Mutating a minibinder against RNA 2',3'-cyclic phosphodiesterase

The target was RNA 2',3'-cyclic phosphodiesterase from Nitrosomonadaceae.

Target sequence: MAEETRQKAVRLFFAIWPDKETCMQLDRLTGRLASVCEGRKTKAENIHLTLVFVGEVNASQVEALCRAADEIEGHGVRAFDLVIERICVWKRKNIVYAEINEVPRPLMDLVEALQSSLSLVGFSLEERSYKPHITLMRNASCKTLPERAEPMVWRAREWVLVKSDQTSDGPVYTPIGRWFLKGDQRMINSLNHQR

Starting binder sequence: QRFRLSREQIARLREFAAFGSPRQRAENAATLEQLVAANERGDSEETRRLYVELAQQILGSKALGSEEYFAFFRLVKQIMRDARRNQQ

This is the structural model for those sequences.
Amino acid sequence: MAEETRQKAVRLFFAIWPDKETCMQLDRLTGRLASVCEGRKTKAENIHLTLVFVGEVNASQVEALCRAADEIEGHGVRAFDLVIERICVWKRKNIVYAEINEVPRPLMDLVEALQSSLSLVGFSLEERSYKPHITLMRNASCKTLPERAEPMVWRAREWVLVKSDQTSDGPVYTPIGRWFLKGDQRMINSLNHQR
Amino acid sequence: QRFRLSREQIARLREFAAFGSPRQRAENAATLEQLVAANERGDSEETRRLYVELAQQILGSKALGSEEYFAFFRLVKQIMRDARRNQQ
């Protein structure tokens, strides 16, 4: 009964998860890359775009993160589309990733609001500028890498706080909070009037 | 440990401090004047404390519209980035 209190620290990050169609497209792309690269492909259920890495936190910090996220959602960040058509490698890290073409302003607004909120409550700031990317393979070694893929459009409509647990089979990601991006109200209202 | 605010950053904070009810603006102005004085003295710890207090007051008032809210966070990020550079 001695060491149970340390079990409450959790490892968290904010992210956007793809819808089913986008996830299938990215999983198929990753499968093609795995045929020409050595390495570990990202499992379909784990494919995501990280917004902010938080790290290990306790329960009161989780509450602070959720309150910050509620506030950001209340002010509204417009929904956006992510265009993916480039495949890149971080040679030092042996990571193959998909790059986001023309980073949307609402994505940067969301990331900057999250980063700023964390800094005001004492979390460490990211020292480098945010570079949105979708990890497709780790421990990767590629002799030839296609630099282009058929363009994909990932329609981002929500974002999540995710718990990360490392297992012998790799990471397991569990959503523990969810927030929504603001849709185009004029477009939505126009469609509703026609029904 | 050298937390300092530039004159431009102080001017931007003053702009954001001017949102809200008369009571909220007075509270913000009082904290801002203490912040400016601490910053001019080079009192790094007090400047950081007052800056965080002011930022929390501005956000907590809920007086910022969406555009100003996200613009404020861009300023917060710039300030913290500059503070990290000064520690090196």
């Amino acid at each position: 009964m001695a060491e149970e209190t340390r079990q409450k620290a959790v490892r968290l990050f904010f992210a956007i998860w793809p819808d089913k169609e986008t996830c299938m497209q990215l999983d198929r792309l990753t499968g093609r890359l795995a045929s020409v690269c050595e390495g570990r492909k990202t499992k379909a259920e784990n494919i995501h775009l990280t917004l902010v890495f938080v790290g290990e936190v306790n329960a009161s910090q989780v509450e602070a993160l959720c309150r910050a996220a509620d506030e950001i959602e209340g002010h509204g960040v417009r929904a956006f589309d992510l265009v993916i058509e480039r495949i890149c490698v971080w040679k030092r890290k042996n990571i193959v990733y998909a790059e986001i073409n023309e980073v949307p302003r609402p994505l940067m607004d969301l990331v900057e609001a999250l980063q700023s909120s964390l800094s005001l409550v004492g979390f460490s700031l990211e020292e480098r500028s945010y570079k949105p990317h979708i990890t497709l393979m780790r421990n990767a070694s590629c002799k030839t890498l296609p630099e282009r893929a058929e363009p994909m459009v990932w329609r981002a409509r929500e974002w999540v706080l995710v718990k990360s647990d490392q297992t012998s089979d790799g990471p397991v990601y569990t959503p523990i909070g969810r927030w929504f991006l603001k849709g185009d109200q004029r477009m939505i209202n126009s469609l509703n009037h026609q029904r | 440990q050298r937390f300092r605010l530039s004159r431009e950053q102080i001017a931007r904070l003053r702009e954001f401090a001017a949102f809200g009810s008369p009571r909220q603006r007075a509270e913000n102005a009082a904290t801002l004047e203490q912040l400016v004085a601490a910053n001019e003295r080079g009192d790094s710890e007090e400047t950081r404390r007052l800056y965080v207090e002011l930022a929390q007051q501005i956000l907590g008032s809920k007086a910022l519209g969406s555009e100003e809210y996200f613009a404020f966070f861009r300023l917060v990020k710039q300030i913290m980035r500059d503070a990290r550079r000064n520690q090196q």

All structures and binding outcomes described here were predicted by computation, and none was measured at the bench.

1. G65Y replaced a binder loop glycine that only grazed the target's His75. Predicted binding was weaker, so the starting design remained the baseline. The mutant could not be placed reliably on the target; perhaps the loop needed glycine's flexibility or small size.

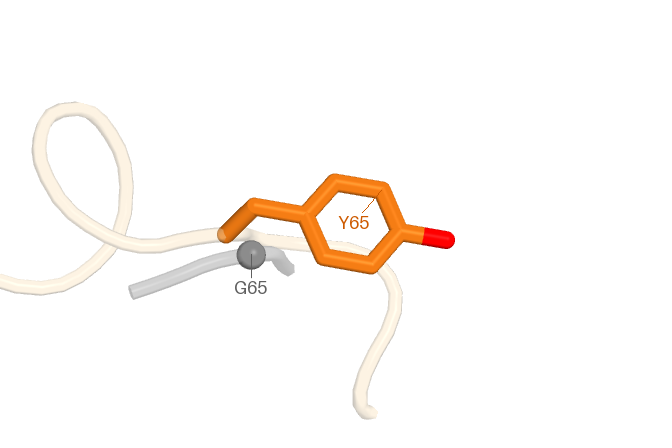
G65Y, with the old residue gray and the new one orange; target residues, blue in other close-ups, are too distant to appear. Only one of the repeated predictions is pictured each time, with dashes for its possible hydrogen bonds; the text counts only contacts that most of the models share.

2. M80R changed a methionine in the binder's helix 4 that brushed target Ser119. Predicted binding grew stronger, and this mutant became the baseline. Arg80 lay against target Gln115 and hydrogen-bonded to Ser116, suggesting that a long polar side chain suited this polar patch. Binder Gln56 also gained a hydrogen bond to the target's Leu120 backbone, though binder Lys77 lost its bond to Gln115.

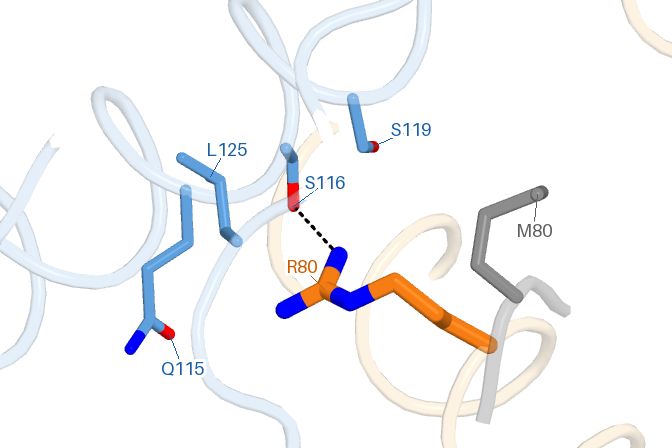
M80R with target Gln115, Ser116, Ser119 and Leu125.

3. R84H altered a helix 4 arginine that formed a salt bridge with target Glu127. Predicted binding was essentially unchanged, and Arg84 stayed. Histidine scarcely reached the glutamate, so that ion pair probably contributed little.

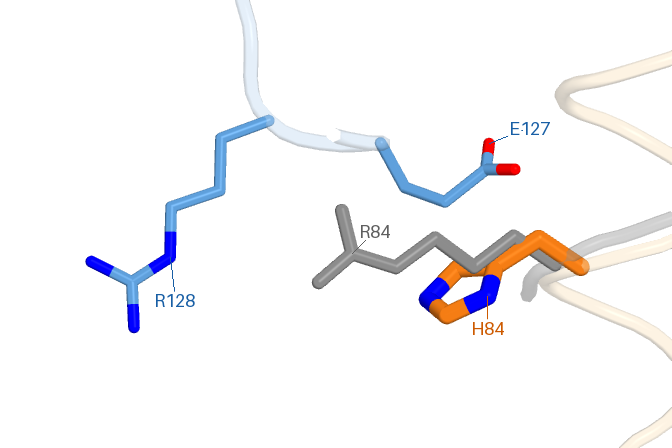
R84H with target Glu127 and Arg128.

4. F70K put lysine in place of a helix 4 phenylalanine nestled among target Ile72, His75, Gly76, Val77, Asp109 and Ala113. The mutant was dropped, with far weaker predicted binding. No dependable binding arrangement emerged. Most likely, a flexible charged chain could not replace the ring on this partly nonpolar surface.

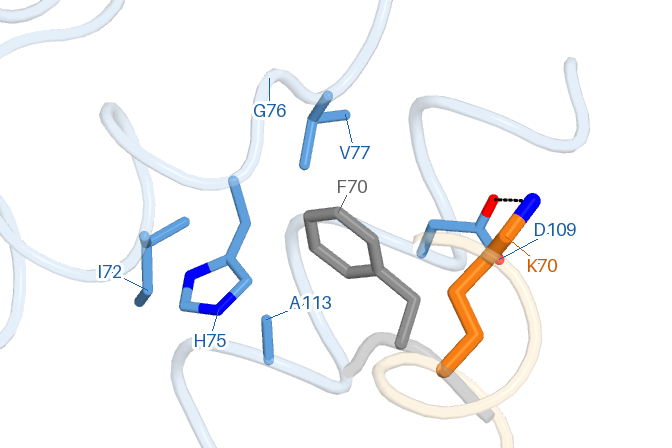
F70K with target Ile72, His75, Gly76, Val77, Asp109 and Ala113.

5. R80A cut back the binder's new arginine, which contacted target Gln115 and Ser116. Predicted binding became weaker, so Arg80 was retained. Alanine made no lasting contact, and binder Lys77 lost its packing and salt bridge with target Glu112. Position 80 apparently needed the reach to engage the target.

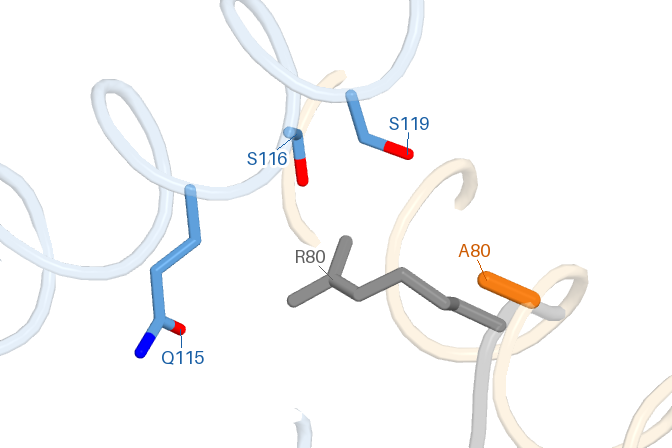
R80A with target Gln115, Ser116 and Ser119.

6. R74E reversed the charge of a helix 4 arginine that paired with target Asp109 while lying near target Arg105. The result was much weaker predicted binding, and the baseline stood. The complex was too uncertain to inspect, but repulsion from target Asp109 and nearby Glu112 plausibly outweighed any attraction to Arg105.

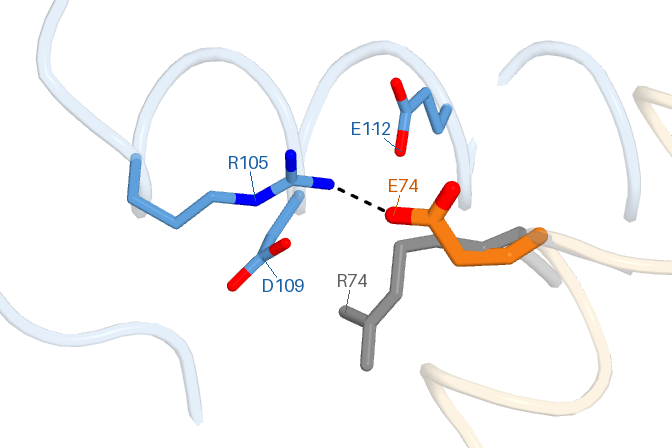
R74E with target Arg105, Asp109 and Glu112.

7. L64E introduced an acid at a binder loop leucine that lightly touched target His75. Predicted binding was far weaker, and Leu64 was kept. Glu64 found no stable partner, and the salt bridge between binder Lys62 and target Glu71 disappeared. The added negative charge may have disturbed the loop or competed for that lysine.

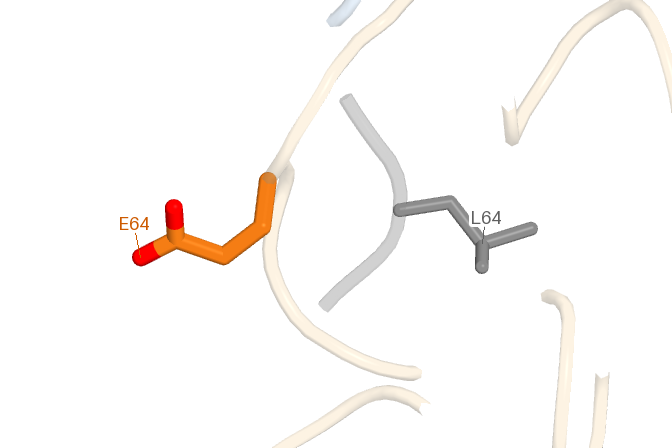
L64E, with the old binder overlaid on the new pose and no target residue near enough to draw.

8. R84K exchanged the binder arginine paired with target Glu127 for another basic residue. Predicted binding hardly moved, leaving the baseline in place. Lys84 rested against Glu127 without a salt bridge, which again suggested that the bridge was dispensable.

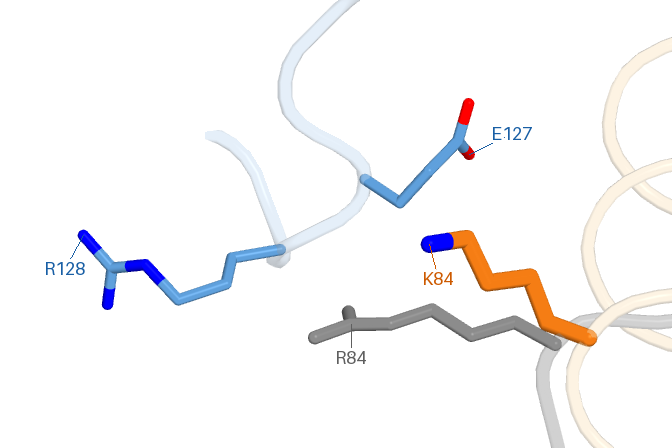
R84K with target Glu127 and Arg128.

9. N28Q lengthened an asparagine in the binder's helix 2 that had no persistent target contact. Predicted binding stayed about the same, and the mutation was not adopted. Glutamine made no such contact either, as one would expect for a conservative change outside the interface.

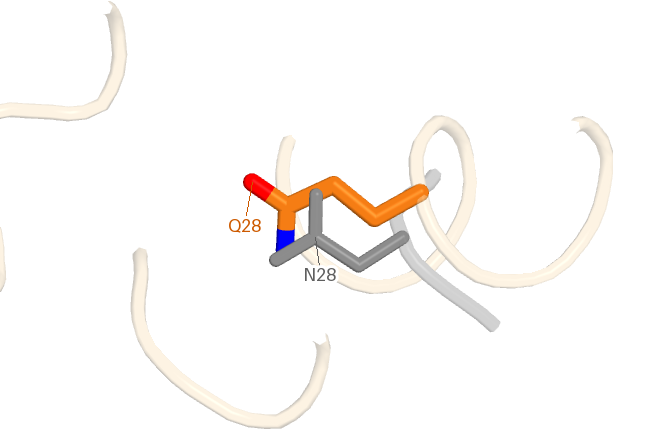
N28Q, with no target residue close enough to show.

10. F73W enlarged a helix 4 residue that lay over target Ala113, Ser116 and Ser117, its backbone hydrogen-bonded to Ser116. With predicted binding little changed, the baseline held. Tryptophan preserved those interactions and reached target Leu120, but binder Gln56 and Val76 lost their respective hydrogen bond and packing there. The gains and losses may have cancelled.

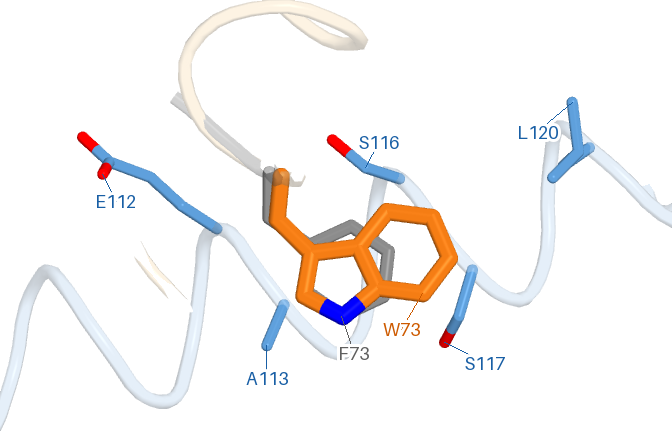
F73W with target Glu112, Ala113, Ser116, Ser117 and Leu120.

11. L64Q placed a neutral amide at the binder loop leucine that skimmed target His75. Predicted binding came out weaker, though less so than with glutamate, and leucine remained. Gln64 touched His75 just as lightly, so the contacts did not explain the loss. A hydrophobic residue might have helped shape the loop.

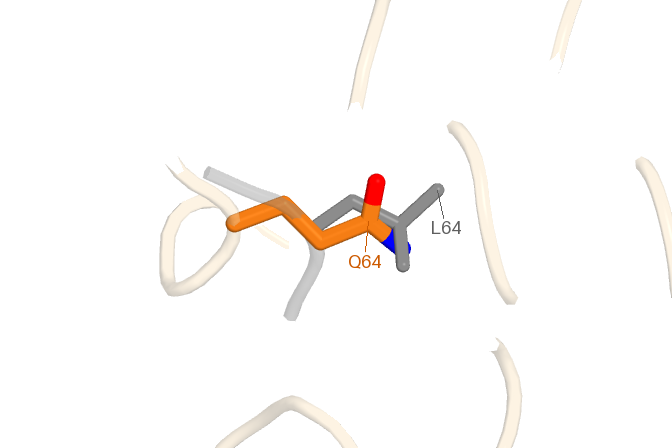
L64Q, with no target residue within drawing distance.

12. Y51M swapped out a tyrosine in the binder's helix 3 that leaned on target Leu120. This gave weaker predicted binding and was set aside. Met51 kept no consistent contact with the target, perhaps because its flexible chain offered the leucine less surface than the broad ring had.

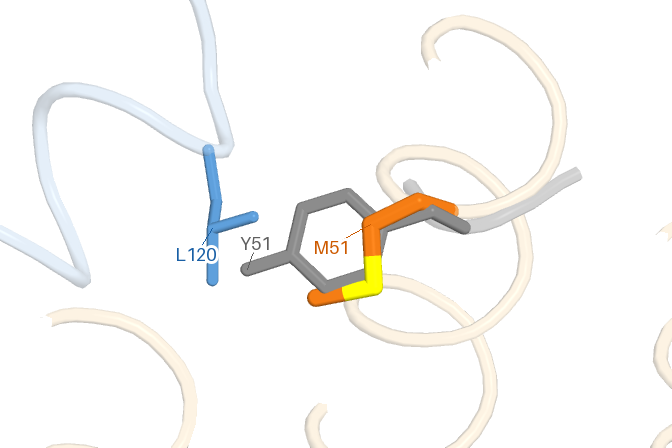
Y51M with target Leu120.

13. V76W substituted tryptophan for a helix 4 valine seated against target Ser116 and Leu120. Binding was predicted to be weaker, and valine stayed. Trp76 touched both residues, but the hydrogen bond from binder Phe73's backbone to Ser116 was lost. The extra bulk probably shifted the facing helices.

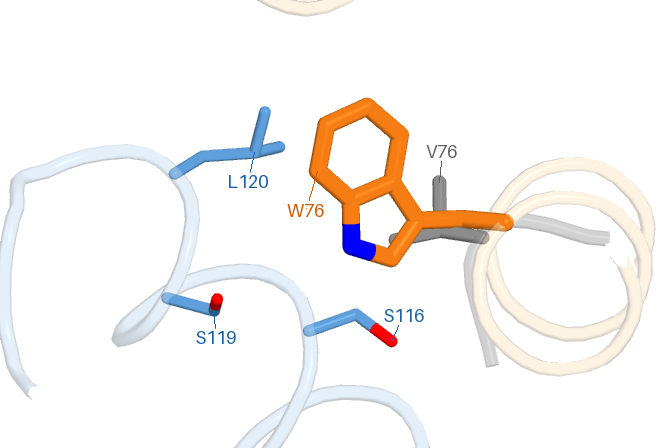
V76W with target Ser116, Ser119 and Leu120.

14. F70R replaced the binder ring lodged between the target's Ile72 to Val77 stretch and its Asp109 and Ala113. Predicted binding was weaker, so Phe70 remained. Arginine contacted only Asp109. Binder Val52 picked up target Leu120, but binder Gln56 and Ser66 lost hydrogen bonds to the target backbone. As with lysine, a charged chain seemed unable to reproduce the ring's fit.

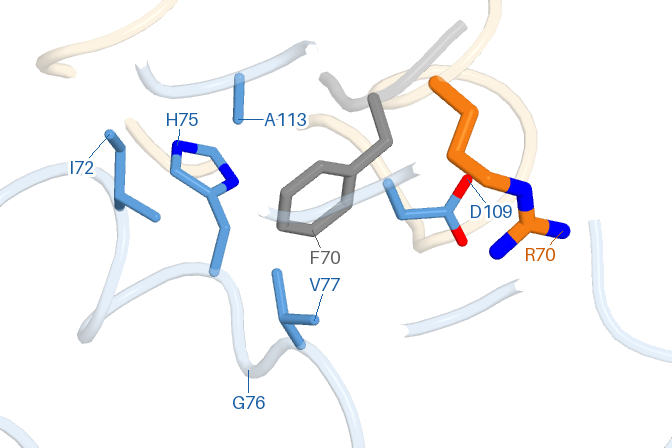
F70R with target Ile72, His75, Gly76, Val77, Asp109 and Ala113.

15. Y69T shortened a helix 4 tyrosine that spanned target Glu71, Ile72 and His75. Weaker predicted binding ruled the mutant out. Threonine held on to His75 alone, and binder Lys62 lost its salt bridge with target Glu71. The smaller side chain apparently could not cover this patch.

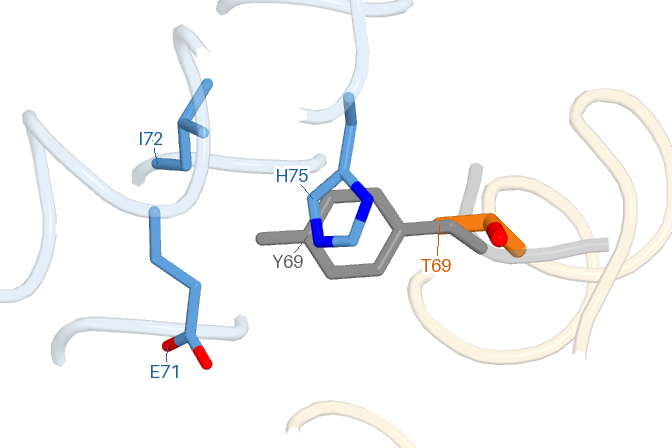
Y69T with target Glu71, Ile72 and His75.

16. K77Y put tyrosine at a helix 4 lysine that lay against target Glu112 and formed a salt bridge with it. Predicted binding was far stronger, making M80R+K77Y the baseline. Tyr77 covered target Glu112 and Gln115, and its backbone hydrogen-bonded to Ser116. Binder Arg74 took over the pairing with Glu112, while binder Ser66 settled against target His75. The ring probably added packing without leaving the glutamate's charge unmet.

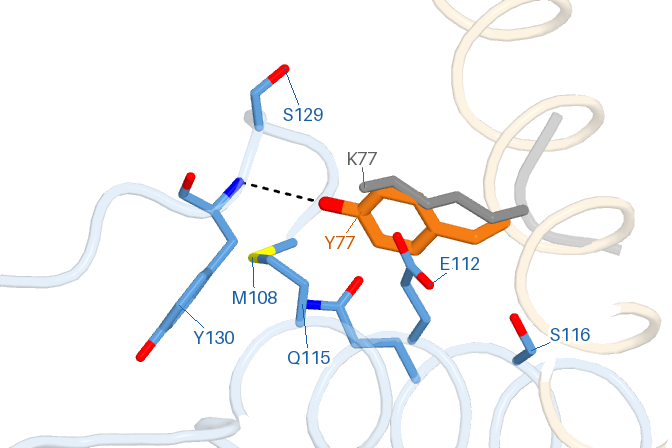
K77Y with target Met108, Glu112, Gln115, Ser116, Ser129 and Tyr130.

17. F73M traded the binder phenylalanine over target Ala113, Ser116 and Ser117 for methionine. Stronger predicted binding carried this mutation into the baseline. Met73 kept the same partners and backbone hydrogen bond, and binder Val52 gained contact with target Leu120. Methionine's own contacts did not explain the gain, though its flexibility may have let the binder seat more snugly than either ring did.

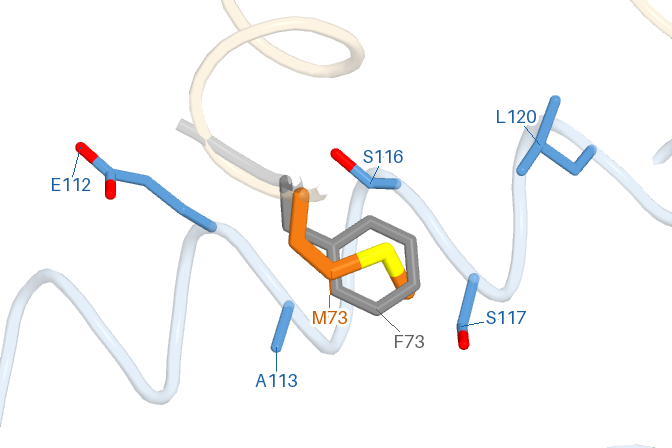
F73M with target Glu112, Ala113, Ser116, Ser117 and Leu120.

18. R74K changed the binder arginine that bridged to target Asp109, touched Glu112 and sat near Arg105. There was no appreciable change in predicted binding, and Arg74 was retained. Lysine still touched Glu112 but lacked the Asp109 bridge. Taken with R74E, this suggested that positive charge mattered more than one particular ion pair.

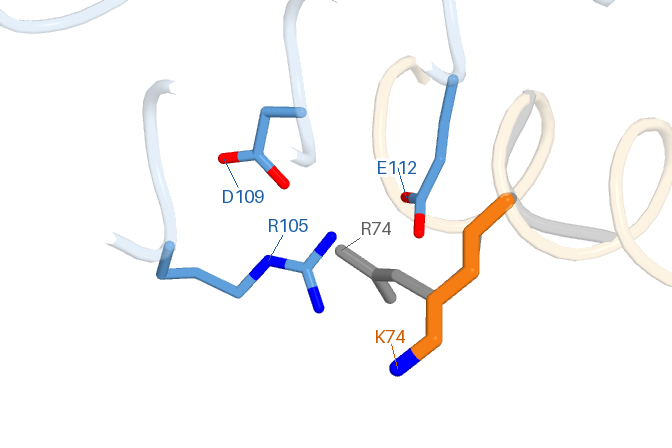
R74K with target Arg105, Asp109 and Glu112.

The best design was F73M+K77Y+M80R, with a confidently modelled interface and far stronger predicted binding than the starting binder.

Final binder sequence: QRFRLSREQIARLREFAAFGSPRQRAENAATLEQLVAANERGDSEETRRLYVELAQQILGSKALGSEEYFAFMRLVYQIRRDARRNQQ

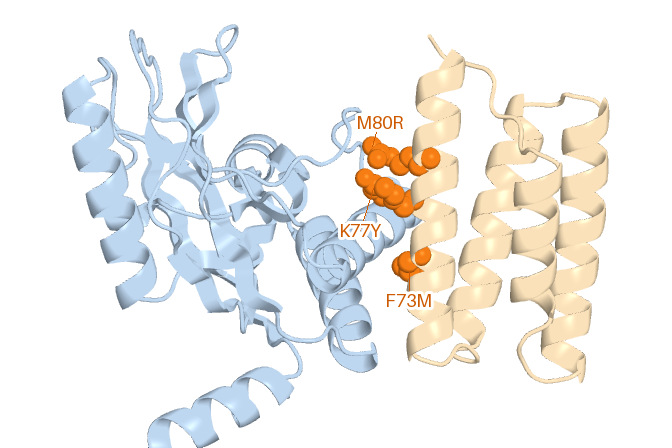
The final complex, with the target pale blue, the binder pale orange and the side chains of F73M+K77Y+M80R as orange spheres.

Overall, the predictions favored an interface carried by the binder's helix 4. Aromatic rings suited three positions: Tyr69 over target Glu71, Ile72 and His75, Phe70 between the target's His75 and Ala113, and Tyr77 across target Glu112 and Gln115. Near target Ser116, flexible Met73 and compact Val76 fared best. Position 74 favored a positive charge facing target Asp109 and Glu112. Position 80 favored long, polar arginine, which in the final model hydrogen-bonded to target Gln115 and the backbone of Leu125 and Glu126.

In support, the binder's helix 3 met target Leu120 through Val52, Ala55 and Gln56. Binder Tyr51, Leu64 and Gly65 were preferred to the replacements tried, whereas positions 28 and 84 tolerated theirs. The predictions argued against acids at binder positions 64 and 74, basic residues at 70, shortened side chains at 69 and 80, and large rings at 65 and 76.